# Designing a minibinder against a BioF2-like acetyltransferase

The target was a BioF2-like acetyltransferase domain-containing protein from the Patescibacteria group.

Target sequence, possibly a single domain: MECIYGPLAKELPDGFAPPEMWPEFPATARPVGICRRELVGTHPRGVRWSLWPLTFEEYVGDDAPDFKDSDKGKLAYNRLVMWRRITPVAPPPSWRAWAKGPWRLDGFYTLVPGADYTRDWQHNARRDLKQWHEHFADKGYIIETISFDEFKKTYQKNVSVKKAGLELFYILERTYRDPSTHQHLQLLGVRNTKSSAVVAGTALLYSPTHRASVRYCPFMLPEGRLVYASTALIDHWYRDAQKKNSTTLFFTSFWHQGLPKSWKGFSAFKSHFGLQYVFYPPTLYRFVGGKFF

Starting binder sequence: MIKKFKELFRKLEKTIDKYKDREDFYEMVYIYRILYEVLVLETDDEKEKKELKELYIEGLEKMTKKFGDDDIYDFRLEFVDVYLER

The two are predicted to dock like this:
Amino acid sequence: MECIYGPLAKELPDGFAPPEMWPEFPATARPVGICRRELVGTHPRGVRWSLWPLTFEEYVGDDAPDFKDSDKGKLAYNRLVMWRRITPVAPPPSWRAWAKGPWRLDGFYTLVPGADYTRDWQHNARRDLKQWHEHFADKGYIIETISFDEFKKTYQKNVSVKKAGLELFYILERTYRDPSTHQHLQLLGVRNTKSSAVVAGTALLYSPTHRASVRYCPFMLPEGRLVYASTALIDHWYRDAQKKNSTTLFFTSFWHQGLPKSWKGFSAFKSHFGLQYVFYPPTLYRFVGGKFF
Amino acid sequence: MIKKFKELFRKLEKTIDKYKDREDFYEMVYIYRILYEVLVLETDDEKEKKELKELYIEGLEKMTKKFGDDDIYDFRLEFVDVYLER
């Protein structure tokens, strides 16, 4: 399978882990919701979620789930388990392929301390960053940490609601409200200093555990486009990640063949920033305890 | 198998009626999709596959009416035909 955005990684960095594997990327049960969610297992850690009479589990990583640990609590019940591998490790015979295609195409950047990461960027991204610095940075616009309330208000007004965007925003809100992960989250905005308007923004989450960072929930108003605010935010992220000794920056999902064509348009901008790409193997599934039917 | 699947869908529909909060609709659509995708893989009977597809599409249409086309658009027939046909 070919990536249209750039080179496939020949090998993944040591300790490579997408955000779903991070303890800093929480999955918490909602107080009142359709599904109840809980963390299960230890190595690997999984997420169990249920809507009576249905129970599901989801695991991400290359270690096969060990159901001995996830059955603690003595409510051994029938469930459908999904396993999303990072590399194509051979599964035990009891697992079936969910689909023939990958569960995700990710783009990522491997940071080298002290290196000029812009040398890997596409020409148009370098040109846009230069325009930001020459004409707009500290000349009517600043990048700053903004409050959650301001981020939420601006994000919700300016992002077309789609299921992926809504899910990511709930993950952001849970990370913000959880005292154990709050400190790893930074909410950036580009502010017009004359109007006080936030014209672009993004959430950044840092995983000291995996020496990694992810960018998510970005937004950009038309004014932000005119001043290259999203490119400026990416540059800020790369520099801050270098300071924090992050090794890997995740840009999250890219479109690939086999997905709806209407999803194609959100990936091109992200591809400008010197990324390598990885297809994660197909999702596997199995029933534990028995089938629902 | 189809009889139990219809029963599960009816229970899920009652859950949708209890919770009119847009914040939870994603999980319901995700559950519908998981059930359809797995059950299609668990049968070799082409007639059952067609019936499962019809039940899935019917569920999506009910949710589209309740939550509006823009919120459910990604789970329309187009998405099913492109993503699940392999």
């Amino acid at each position: 399978m070919e990536c249209i955005y750039g080179p496939l990684a020949k090998e993944l960095p040591d300790g490579f882990a997408p955000p779903e594997m991070w303890p800093e990327f929480p999955a918490t049960a909602r107080p009142v919701g359709i599904c109840r969610r809980e963390l299960v297992g230890t190595h690997p850690r999984g997420v169990r979620w249920s809507l009576w009479p249905l129970t599901f589990e989801e695991y991400v990583g290359d270690d096969a789930p060990d159901f001995k640990d996830s059955d603690k609590g003595k409510l051994a019940y029938n469930r459908l388990v999904m396993w999303r591998r990072i590399t194509p490790v051979a599964p035990p015979p009891s697992w079936r392929a969910w689909a023939k295609g990958p569960w995700r195409l990710d783009g990522f950047y491997t940071l080298v301390p002290g290196a000029d990461y812009t040398r890997d960027w596409q020409h148009n991204a370098r040109r846009d960053l230069k325009q930001w610095h020459e004409h707009f940075a500290d000349k009517g616009y600043i990048i700053e940490t903004i409050s959650f309330d301001e981020f939420k208000k601006t994000y919700q007004k300016n992002v077309s609601v789609k299921k992926a965007g809504l899910e990511l925003f709930y993950i952001l809100e849970r990370t913000y409200r959880d005292p154990s992960t709050h400190q790893h989250l930074q909410l950036l905005g580009v502010r017009n200093t004359k109007s006080s308007a936030v014209v672009a923004g993004t959430a950044l989450l840092y995983s000291p555990t995996h020496r990694a960072s992810v960018r998510y929930c970005p937004f950009m108003l038309p004014e932000g486009r005119l001043v290259y605010a999203s490119t400026a935010l990416i540059d800020h992220w790369y520099r801050d990640a270098q300071k924090k000794n992050s090794t890997t920056l995740f840009f999250t999902s890219f479109w690939h063949q086999g997905l709806p064509k209407s999803w194609k348009g959100f990936s091109a901008f992200k591809s400008h920033f010197g990324l390598q790409y990885v297809f994660y193997p197909p999702t596997l599934y199995r029933f534990v305890g028995g089938k629902f039917f | 198998m189809i009889k139990k699947f219809k029963e599960l869908f009816r229970k899920l529909e009652k859950t949708i009626d209890k919770y009119k909060d847009r914040e939870d609709f994603y999980e319901m659509v995700y559950i519908y999709r998981i059930l359809y995708e797995v059950l299609v893989l668990e049968t070799d009977d082409e007639k059952e596959k067609k019936e499962l597809k019809e039940l899935y599409i019917e569920g999506l249409e009910k949710m589209t009416k309740k939550f509006g086309d823009d919120d459910i658009y990604d789970f329309r027939l187009e998405f099913v035909d492109v993503y699940l046909e392999r």

All structures and shifts in binding described here were computed, and none was checked by experiment.

## Helices 1 and 2 and the target's C-terminal end

The first variant was K11A/E42S/V82M. Binder Glu42, on helix 2, had formed salt bridges with target Arg96 and Lys291, hydrogen-bonded to Tyr285 and rested against Phe287 and Phe293. Binder Lys11 had only grazed target Trp52 and Pro53, and binder Val82 the target's Gly258–Pro260 loop.

The combination was predicted to weaken binding greatly, so the starting design remained the current lead. No reliable pose emerged. Serine has neither the reach nor the charge of glutamate, making E42S a plausible cause, though it was not tested alone.

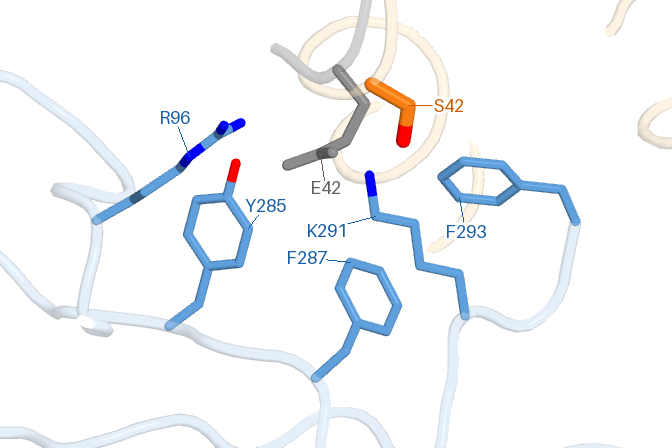
E42S, overlaid on the earlier pose near target Arg96, Tyr285 and Lys291, with the old side chain gray, the new one orange and target residues blue. In every panel, a dashed line is a polar contact in that particular model; the discussion ignores those that don't recur across predictions.

T15R replaced a helix 1 threonine that lay against target Leu51. Affinity was expected to stay about the same, and the change was set aside. The arginine kept that contact, reached target Trp52 and hydrogen-bonded to its backbone, perhaps gaining too little to offset ordering a flexible side chain.

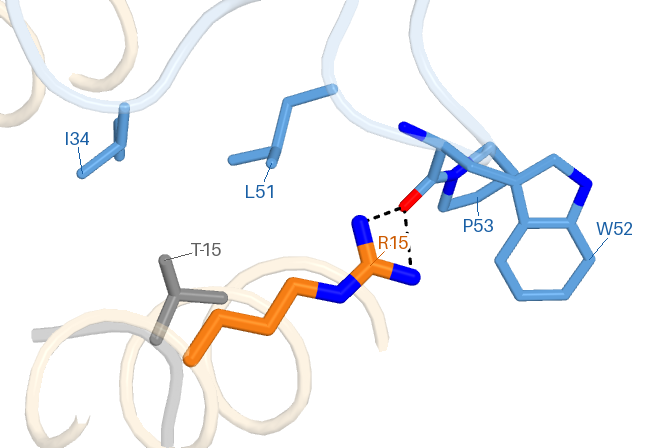
T15R beside target Leu51, Trp52 and Pro53.

L39F altered a helix 2 leucine that touched target Phe293. This was predicted to strengthen binding, and the variant became the current lead. Binder Phe39 met the same partner, possibly fitting it better ring against ring. Salt bridges also appeared from binder Glu23 to target Arg174 and from binder Arg76 to target Glu167, so the benefit may not have been purely local.

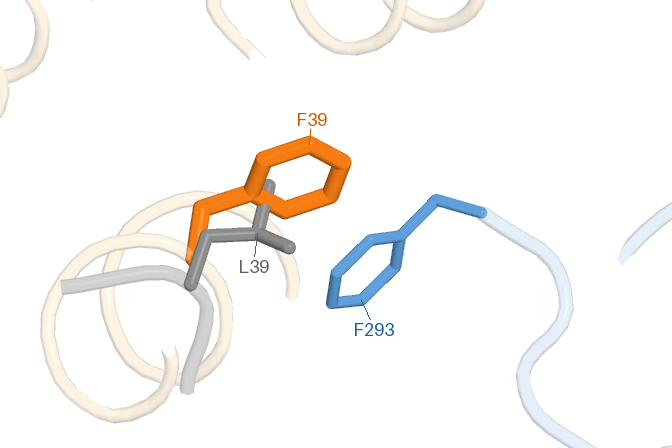
L39F next to target Phe293.

## Helix 2 and the target's strands

F5R/I31V/V38A came next. Binder Phe5 had no lasting target contact, whereas binder Ile31 touched target Trp49, Leu51 and Phe56, and binder Val38 sat among target Leu80, Trp98, Tyr285 and Phe287.

The variant was expected to reduce affinity sharply and was dropped. Binder Val31 lost target Trp49, binder Ala38 lost target Leu80 and Tyr285, and the new arginine only brushed target Phe292 and Phe293. Smaller side chains may have loosened the hydrophobic packing, or the added charge may have disturbed the binder's own fold.

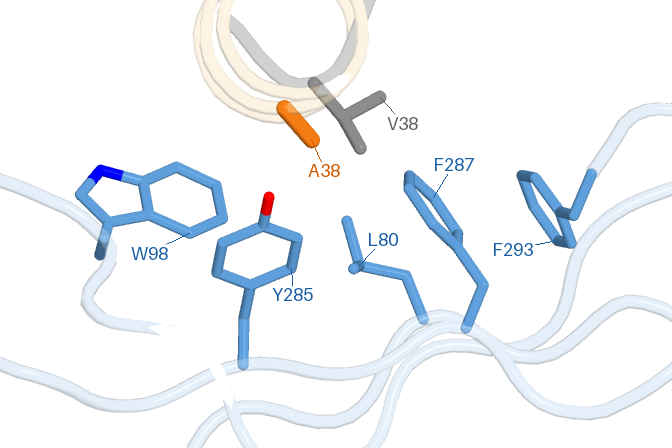
V38A among target Leu80, Trp98, Tyr285 and Phe287.

In E27Q/Y30F/R86F, the original binder Glu27 had hydrogen-bonded to the backbone of target Gly33, Ile34 and Cys35. Binder Tyr30 had leaned on target Trp49, and binder Arg86 on target Gly258.

Binding was predicted to weaken greatly, and the current lead stood. The pose shifted: the glutamine barely reached target Cys35, and binder Phe86 found no steady partner, although binder Phe30 kept target Trp49. A neutral amide probably suited the backbone NH groups less well than a carboxylate, but the changes could not be separated.

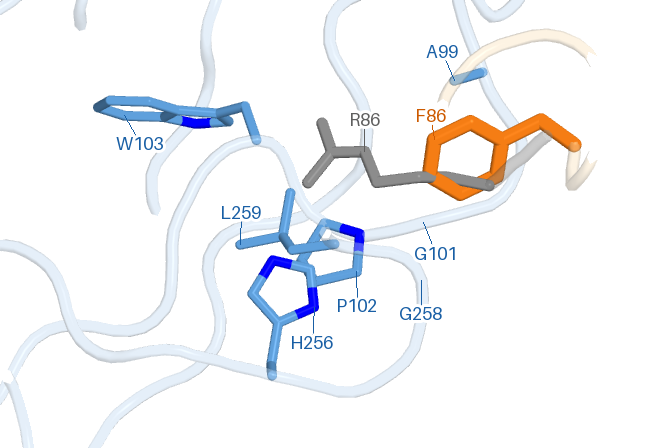
R86F with target Ala99, Trp103, Gly258 and Leu259.

D24L/E27Y/E78K replaced that same glutamate and two other acidic binder residues. Asp24 had touched target Ile34, while Glu78 had met target Pro260 and hydrogen-bonded to Ser262.

Predicted to be harmful, this set was also discarded. The leucine touched target Val32, the tyrosine met Cys35 without the backbone hydrogen bonds, and the lysine merely skimmed Trp263. The new contacts apparently did not make up for the lost polar ones.

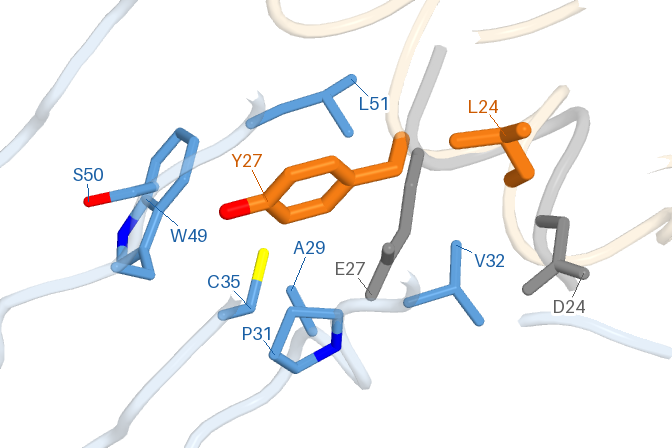
E27Y and D24L near target Val32, Cys35 and Trp49.

## Helices 2 and 4 across the binding face

D24E/V82A lengthened the binder aspartate beside target Ile34 and shortened the valine lying along target Gly258, Leu259 and Pro260. The pair was predicted to be harmless but offered no gain, and was not kept. The glutamate touched target Gly33 and Ile34, and the alanine only Pro260, suggesting that valine's extra contacts mattered little.

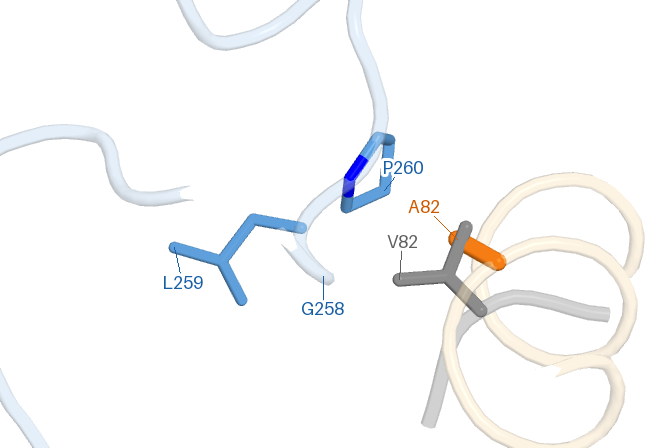
V82A against target Gly258, Leu259 and Pro260.

I34N/F75Y involved the binder's own Ile34, which nestled among target Trp49, Phe56, Met82 and Trp98, and its Phe75, which had no steady partner. The variant was expected to reduce affinity and went no further. The asparagine retained only target Phe56, while the tyrosine reached target Lys163. Placing a polar amide in a hydrophobic patch was the likelier problem.

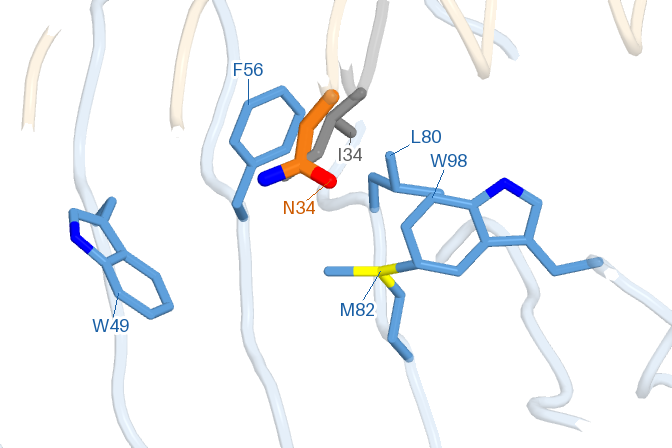
Binder I34N facing target Trp49, Phe56, Met82 and Trp98.

D24N/E42A/R76Q removed three binder charges. Asp24 had contacted target Ile34, Glu42 had held its network around target Arg96, Tyr285 and Lys291, and Arg76 had paired with target Glu167.

The result was predicted to be very harmful, leaving the current lead in place. The alanine kept only target Phe293, the asparagine grazed target Val32 and Gly33, and the glutamine had no stable contact. Both variants lacking binder Glu42 thus fared badly, which suggested an anchoring role without isolating it.

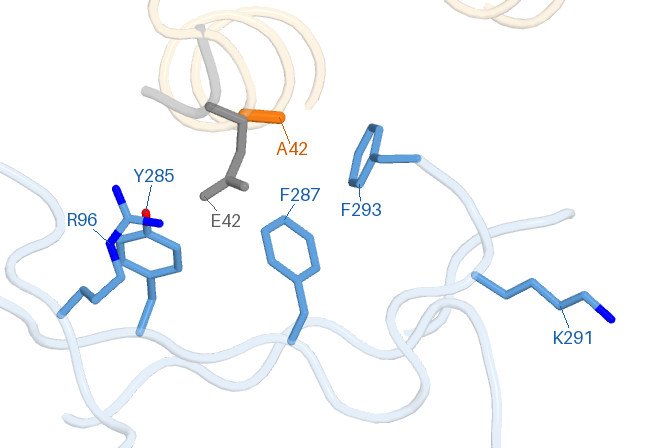
E42A with target Arg96, Tyr285, Lys291 and Phe293.

D24E was then tried alone, at the binder position adjoining target Ile34. Predicted binding hardly moved, and the aspartate stayed. The glutamate again added target Gly33, while binder Glu78 lost its contacts with target Pro260 and Ser262. Either acid seemed acceptable at position 24.

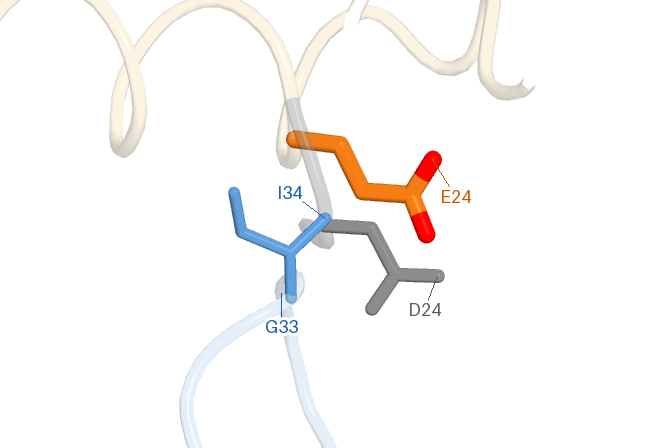
D24E alongside target Gly33 and Ile34.

## Helix 4 and the edges of the interface

T15R/V82A/Y83F combined two earlier changes with a new one. Binder Thr15 had touched target Leu51, binder Val82 the target's Gly258–Pro260 loop, and binder Tyr83 target Leu259.

Together they were expected to enhance affinity, and all three joined L39F in the current lead. The arginine hydrogen-bonded to the backbone of target Trp52, the alanine met Pro260, and the phenylalanine lightly touched Trp98. Helix 2 meanwhile lost contact with target Trp49, so the contacts did not readily explain the gain. As T15R and V82A had appeared in neutral variants, either Y83F or the combination may have been responsible.

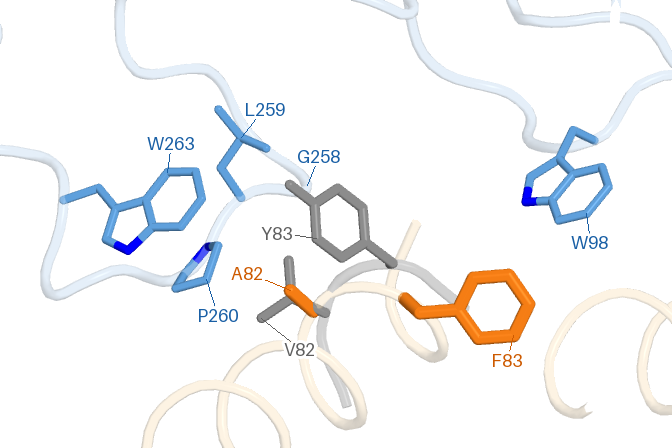
V82A and Y83F near target Trp98, Leu259 and Pro260.

L8F/F75Y enlarged binder Leu8, which rested on target Leu54, and added a hydroxyl to binder Phe75, which now touched target Lys163 and Trp263. No real difference in affinity was expected, and the pair was not adopted. Binder Phe8 added target Phe292, while binder Tyr75 only skirted target Ala164, Glu167 and Trp263. A small gain and loss may have cancelled.

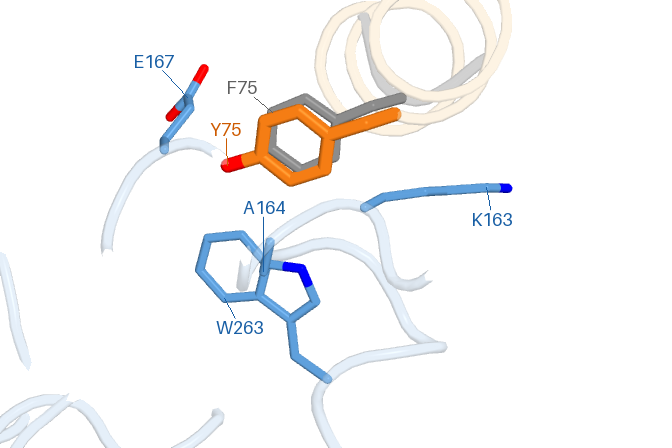
F75Y beside target Lys163, Ala164, Glu167 and Trp263.

V38A/R86Q trimmed the binder valine surrounded by target Leu80, Trp98, Tyr285 and Phe287, and replaced the terminal arginine touching target Ala99. This was predicted to be harmless, and the current lead was unchanged. The alanine contacted target Trp98 and Phe293, while the glutamine kept Ala99 and hydrogen-bonded to the backbone of target Lys100 and Gly101. Those bonds may have offset lost packing, or V38A may have contributed little to the predicted loss with F5R/I31V/V38A.

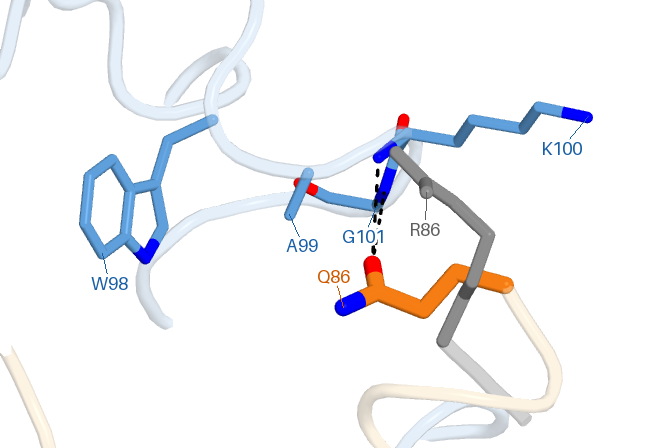
R86Q along target Ala99, Lys100 and Gly101.

F75Y/R76H changed neighbours on binder helix 4: the phenylalanine against target Lys163 and Trp263, and the arginine paired with target Glu167. The variant was predicted to strengthen binding and became the current lead. The tyrosine rested on target Trp263, and the histidine had no steady partner. These reduced contacts did not explain the improvement, although they implied that the salt bridge was dispensable. Neither change was tested alone, and earlier variants containing F75Y had brought no gain.

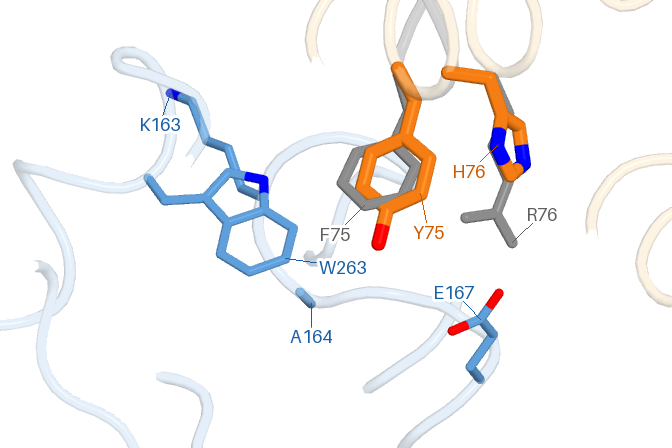
F75Y and R76H near target Lys163, Glu167 and Trp263.

In Y26L/F39M/D74N, binder Tyr26 had touched target Leu166, binder Phe39 had met target Phe293, and binder Asp74 had no lasting contact. Affinity was expected to remain similar, and the changes were left out. The leucine reached target Leu166 and Tyr170, and the methionine kept Phe293, hinting that binder position 39 did not strictly require a ring.

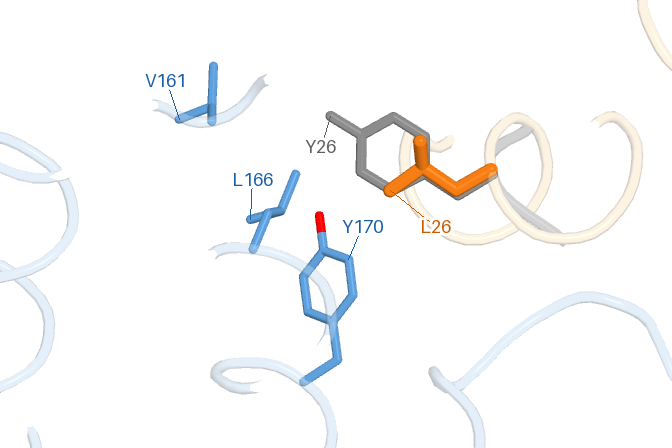
Y26L with target Val161, Leu166 and Tyr170.

## The whole interface

The best design carried T15R/L39F/F75Y/R76H/V82A/Y83F. Together these changes were predicted to strengthen binding greatly over the start, with a confidently modelled interface.

Final binder sequence: MIKKFKELFRKLEKRIDKYKDREDFYEMVYIYRILYEVFVLETDDEKEKKELKELYIEGLEKMTKKFGDDDIYDYHLEFVDAFLER

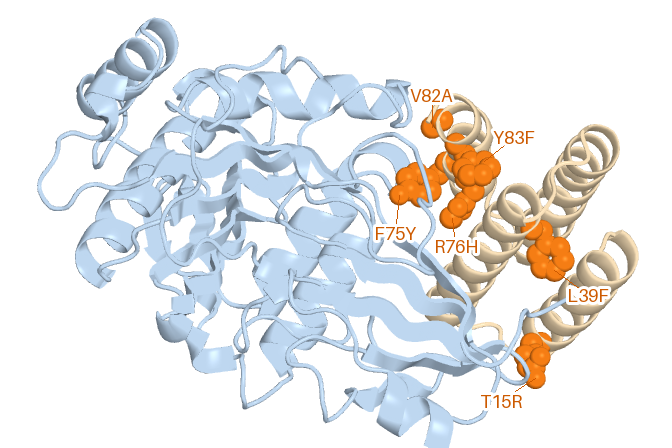
The final complex, with the target pale blue, the binder pale orange and side chains that differ from the start as orange spheres.

The predictions favored a hydrophobic face on binder helix 2, flanked by glutamates. Binder Ile31, Ile34 and Val38 covered the target patch that included Leu51, Phe56, Trp98 and Phe287. Against target Phe293, position 39 did better with phenylalanine than leucine, and methionine appeared acceptable. In the final model, binder Glu27 paired with target Arg37, and binder Glu42 with target Arg96 and Lys291.

Around that core, the favored binder placed aromatic Tyr75 and Phe79 against target Trp263, a small Ala82 by target Pro260, and Arg15 at the backbone of target Trp52, although none was individually shown to help. The models argued against replacing either flanking glutamate, making binder position 34 polar, or shrinking positions 31 and 38 while adding a charge at 5. Each of these cautions came from variants carrying several changes.